# Side-chain swaps in a minibinder against Killer protein

The target was Killer protein from Enterobacterales.

Target sequence: MRGNRTFGSFKHKGLKNLFLKNQTQGLSWMHVPRIRNRLAVINAAEKIENIDLPGYRLHALAGDRADLWSVAVPGNWRIIFKFYEGDAWILNYEDFH

Starting binder sequence: PKTKKEMAKEIIKELVEGVKKLPVKEIEKAYEELLENIKEKAKKEGFSPAEVEELLDAADEQPEVQEAHKKYSEKLKKELSQ

All structures and effects on binding described here came from computational prediction, not from laboratory measurement.

## Binder contacts around target Trp29 and Arg34

In trial 1, the binder swap I27L lowered predicted affinity relative to the starting design. Ile27, in helix 2, had rested against target Trp29, whereas the leucine variant could not be placed reliably. The two side chains differ only in branching, and the contacts did not explain the loss.

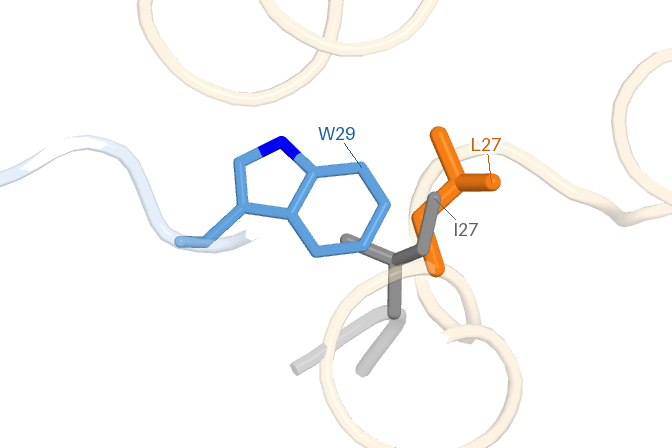
I27L beside target Trp29, with the old side chain in gray, the new one in orange and the target in blue. These views use one predicted model apiece and draw its polar contacts as dashes; the description keeps to bonds found in a majority of the models.

Trial 2 combined E53F and L56K, and the calculation disfavored the pair. In binder helix 3, Glu53 had formed salt bridges with target Arg34 and Arg38, while Leu56 lay against Arg34. No dependable binding mode emerged, plausibly because an acid was removed and a positive charge added beside the arginines.

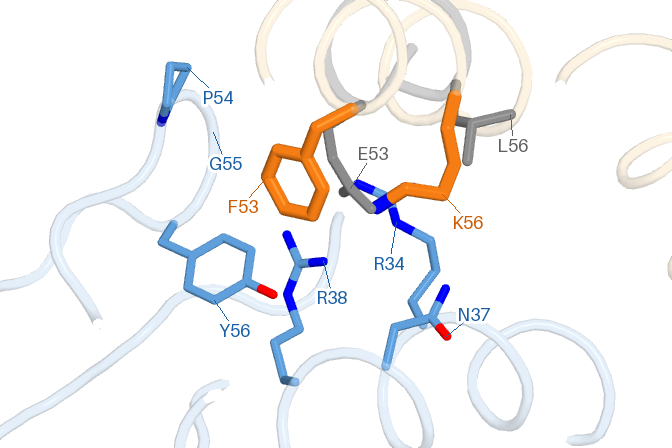
E53F and L56K laid onto the earlier pose, near target Arg34, Asn37 and Arg38.

With M7L and I27L in trial 3, predicted affinity fell. Binder Met7, in helix 1, had no consistent contact with the target, and the variant's placement was uncertain. Changing this position evidently did not rescue the leucine next to target Trp29.

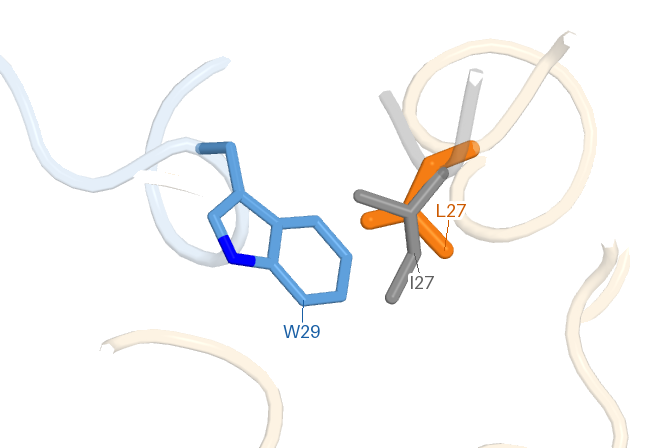
The I27L swap of trial 3, with target Trp29.

Trial 4, K39Y with E53V, was disfavored, leaving the starting design as the running best. Binder Lys39, in helix 2, had only grazed target Asn37, so the loss of the Glu53 salt bridges seemed the likelier reason that no clear complex formed. Neither swap was tested alone.

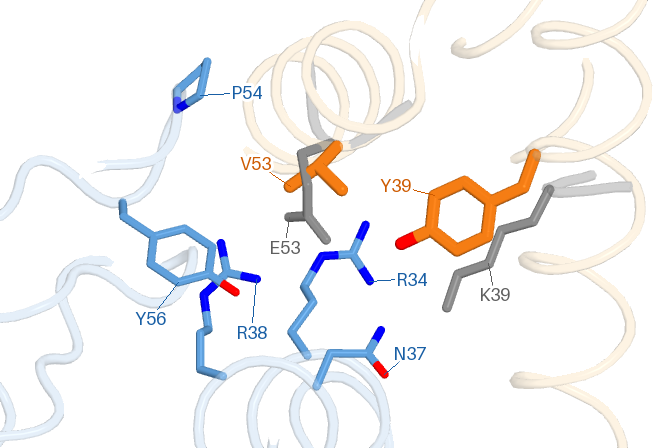
K39Y and E53V near target Arg34, Asn37 and Arg38.

## Binder helix 4 and target Trp29

Trial 5 introduced K71E and Y72M; predicted affinity rose, and both entered the running best. Binder position 71 made no lasting target contact with either side chain, while Met72 took over the tyrosine's packing against target Trp29. Elsewhere, binder Asp60 lost contact with target Pro74. Flexible methionine may have fitted the indole ring better, although the charge reversal at position 71 could also have contributed.

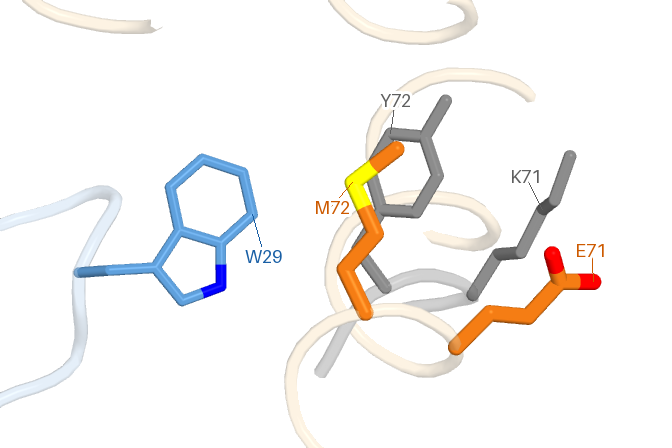
K71E and Y72M with target Trp29.

H69F and S73V, in trial 6, were strongly disfavored. Binder His69 had hydrogen-bonded to target Ser28 and touched Trp29 and Met30, and binder Ser73 had hydrogen-bonded to Trp29. Neither new side chain could form such bonds, and the variant found no well-defined position. This edge of the patch may need some polarity, or may lack room for larger groups.

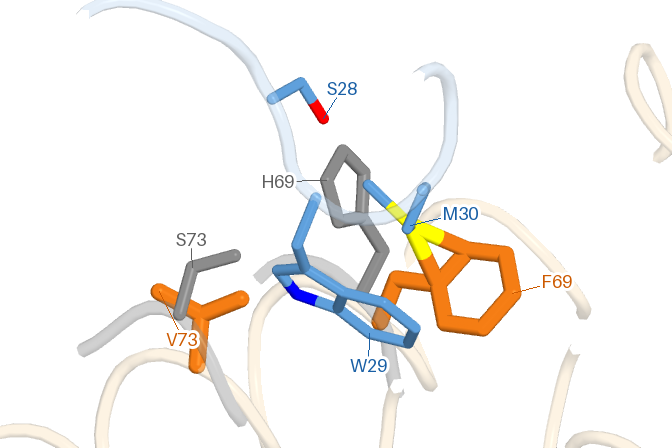
H69F and S73V beside target Ser28, Trp29 and Met30.

## The target surface from Pro74 to Trp29

In trial 7, D60L alone raised predicted affinity sharply and was carried forward. Asp60, in binder helix 3, had touched target Met30 and formed a salt bridge with Arg34. Leu60 instead nestled against Met30, Arg34 and Pro74, suggesting that the site suited a hydrophobic group: methionine, proline and the stem of arginine all offer nonpolar surface.

Neighboring contacts changed too. Binder Asp57 gained a salt bridge to target Arg38 and contact with Pro74, and binder Glu54 reached target Pro54. Binder Glu53 gave up its bridge to Arg38, and binder Glu32 left target Pro33.

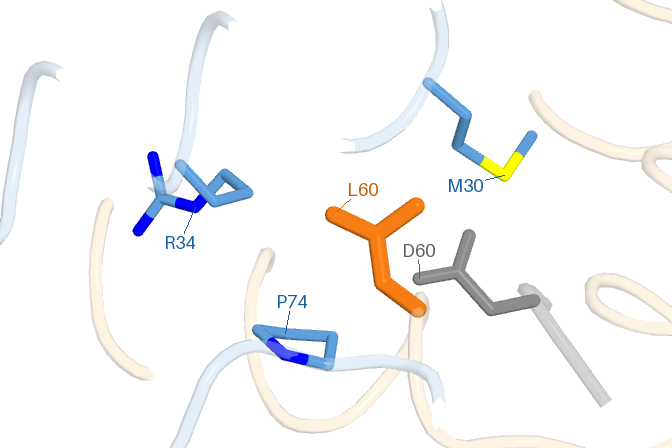
D60L among target Met30, Arg34 and Pro74.

Trial 8 paired I27L with K44S, and the calculation favored the variant, which became the running best. Leu27 lay against target Trp29 as isoleucine had, and position 44 in binder helix 2 had no persistent target contact before or after. Binder His69 lost its hydrogen bond to target Ser28, and a backbone hydrogen bond between binder Glu53 and target Arg34 disappeared. These contacts did not account for the gain. Since I27L had been disfavored earlier, either K44S or the swaps adopted in between may have made the difference.

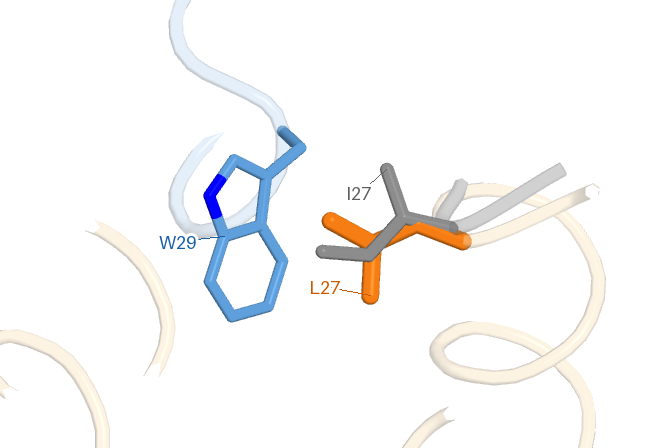
The I27L swap of trial 8, with target Trp29.

Trial 9 made the swaps E61I and M72N, and predicted affinity fell steeply. Binder Glu61 had paired with target Arg57 and touched Pro74, while binder Met72 had covered part of target Trp29. The variant could not be positioned with confidence. It had lost an acid at one site and gained a short polar side chain at the other, and this trial alone could not separate the effects.

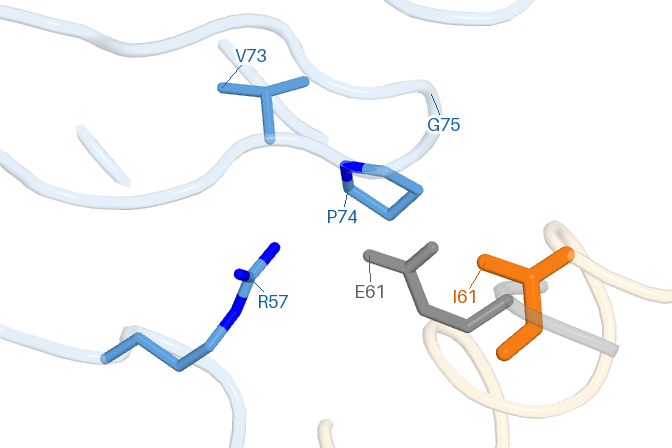
E61I near target Arg57, Val73, Pro74 and Gly75.

## Binder helices 2 and 3 along the target helix

The swaps of trial 10, E53V and D57H, were heavily disfavored. Both binder acids had formed salt bridges with target Arg34, and Asp57 had also engaged Arg38 and Pro74. Valine and a mostly neutral histidine would leave these arginines with less compensating charge, a likely reason that no convincing complex was predicted.

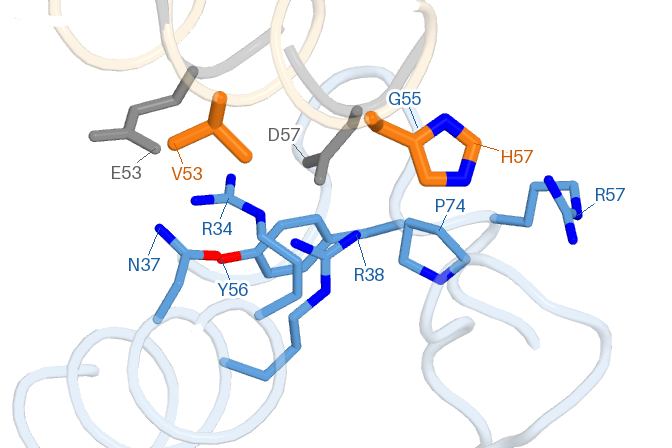
E53V and D57H laid onto the earlier pose, near target Arg34, Arg38 and Pro74.

In trial 11, Y31P and E53D brought a large fall in predicted affinity. Binder Tyr31 had spanned target Trp29, Met30 and Pro33, and the variant had no settled placement. Proline removes that aromatic surface and tends to disrupt helices. Aspartate kept the charge at position 53 but may have been too short to reach target Arg34, so either swap could have been costly.

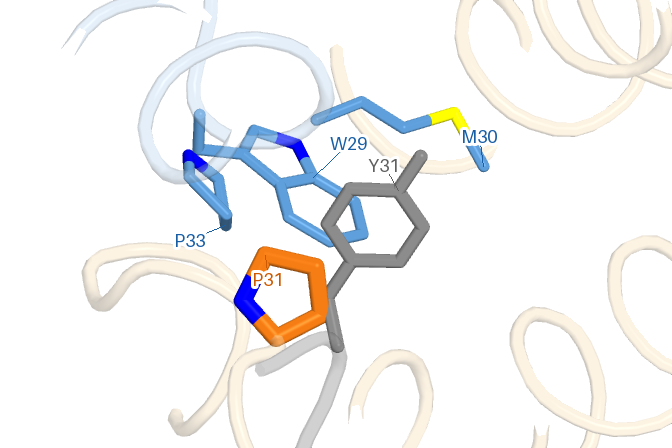
Y31P beside target Trp29, Met30 and Pro33.

## Target loop residues Arg57 and Thr24

Trial 12, V24P with E61I, left predicted affinity about level, and the running best was retained. Binder loop position 24 made no regular target contact in either form. Ile61 kept the contact with target Pro74 but lost the salt bridge to Arg57. Unless the proline compensated, that bridge was dispensable, which pointed to M72N as the more probable cause of the fall in trial 9.

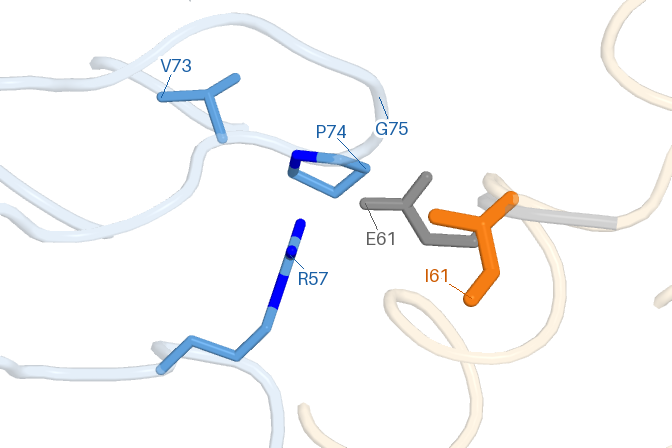
The E61I swap of trial 12, with target Arg57 and Pro74.

Trial 13 tested E28K, which the calculation disfavored. Glu28, in binder helix 2, had both hydrogen-bonded to target Thr24 and packed against it; lysine kept a hydrogen bond but leaned on Trp29 instead. Binder Tyr31 and Val65 gained contacts with target Met30, and binder Glu53 regained its backbone hydrogen bond with Arg34, while binder Glu61 lost its bridge to target Arg57. A positive charge facing an arginine-rich target may have outweighed the added contacts.

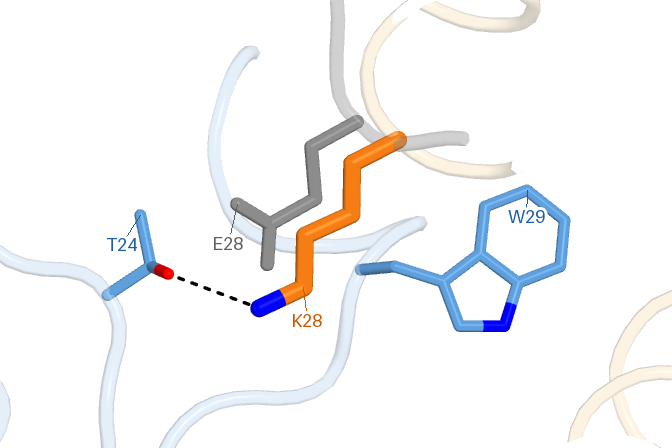
E28K with target Thr24 and Trp29.

## Packing around target Met30 and Arg34

With Y31W and D57Y in trial 14, predicted affinity fell markedly. Binder Trp31 kept the tyrosine's packing partners and hydrogen-bonded to the backbone of target Met30. Binder Tyr57 traded the salt bridges with target Arg34 and Arg38 for packing against Arg34 and Arg57 and a hydrogen bond to the Gly55 backbone.

The binder shifted: its Glu53 and Glu54 paired with target Arg38 and Arg57, respectively, while its Leu56 left Arg34 and its Glu54 left Pro54. The new pairings may have been poor substitutes for those of Asp57, though the tryptophan could have shared the blame.

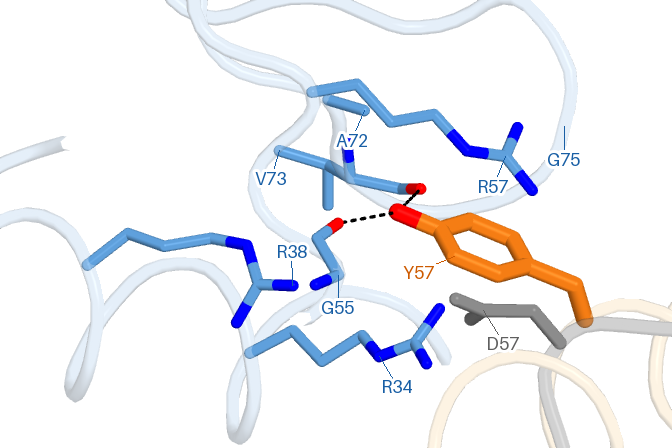
D57Y with the old binder laid onto the new pose, near target Arg34, Arg38, Gly55 and Arg57.

L56Q, the single swap of trial 15, was strongly disfavored. Binder Leu56 had packed against target Arg34, and with glutamine no reliable arrangement was found. Together with the lysine tried in trial 2, this suggested that the position served as a nonpolar support for the arginine side chain.

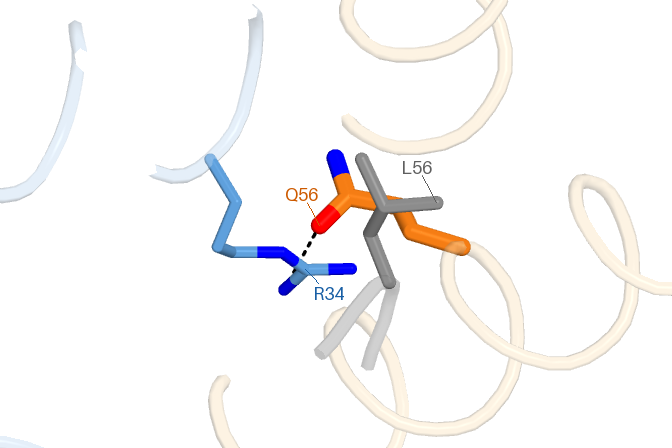
L56Q beside target Arg34.

Trial 16 combined V19I and Y31W, and predicted affinity fell. Val19, in binder helix 1, had just brushed target Trp29, whereas Ile19 made no stable contact. Binder Trp31 still lay across target Trp29, Met30 and Pro33 and added hydrogen bonds to the backbones of the first two. The contacts offered no clear explanation, and neither swap was isolated.

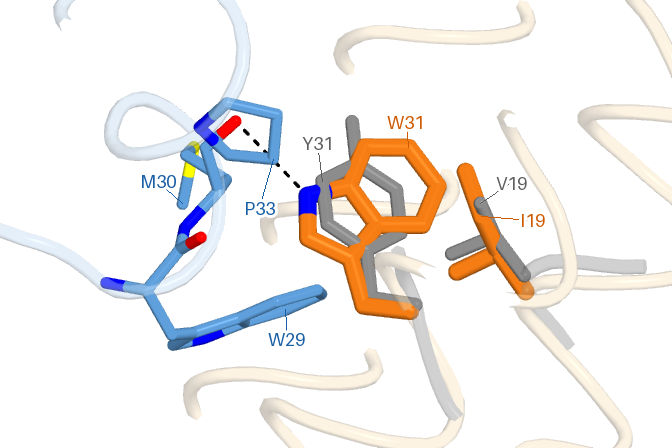
V19I and Y31W near target Trp29, Met30 and Pro33.

## The whole interface

The overall best was the design from trial 8, carrying I27L, K44S, D60L, K71E and Y72M. Its interface was predicted with confidence, and the calculation favored it strongly over the starting design.

Final binder sequence: PKTKKEMAKEIIKELVEGVKKLPVKELEKAYEELLENIKEKAKSEGFSPAEVEELLDAALEQPEVQEAHKEMSEKLKKELSQ

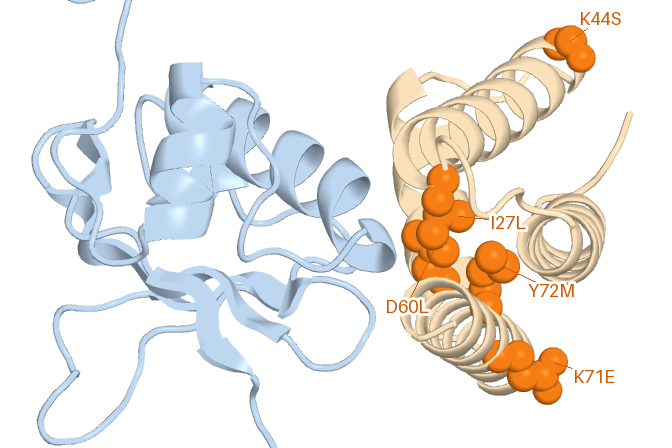
The final complex, with the target in pale blue, the binder in pale orange and side chains that differ from the start as orange spheres.

The predictions favored a binder that covered target Trp29, Met30 and Pro33 with largely hydrophobic side chains: Leu22, Leu27, Tyr31, Leu35 and Met72, bordered by polar His69 and Ser73. Around target Arg34 they favored both charge and packing, with acids at binder positions 53 and 57 and leucines at 56 and 60. Asp57 also reached target Arg38, and Leu60, the only gain traced to a single swap, extended the packing to target Pro74. At the margins, glutamate was preferred to lysine at binder position 28, while position 61 appeared to tolerate isoleucine.

The predictions argued against a polar residue at binder position 56 and a positive charge at 28. On the less direct evidence of paired swaps, they also argued against removing the acids at 53 and 57, placing asparagine at 72, making both 69 and 73 nonpolar, or replacing Tyr31 with proline or tryptophan.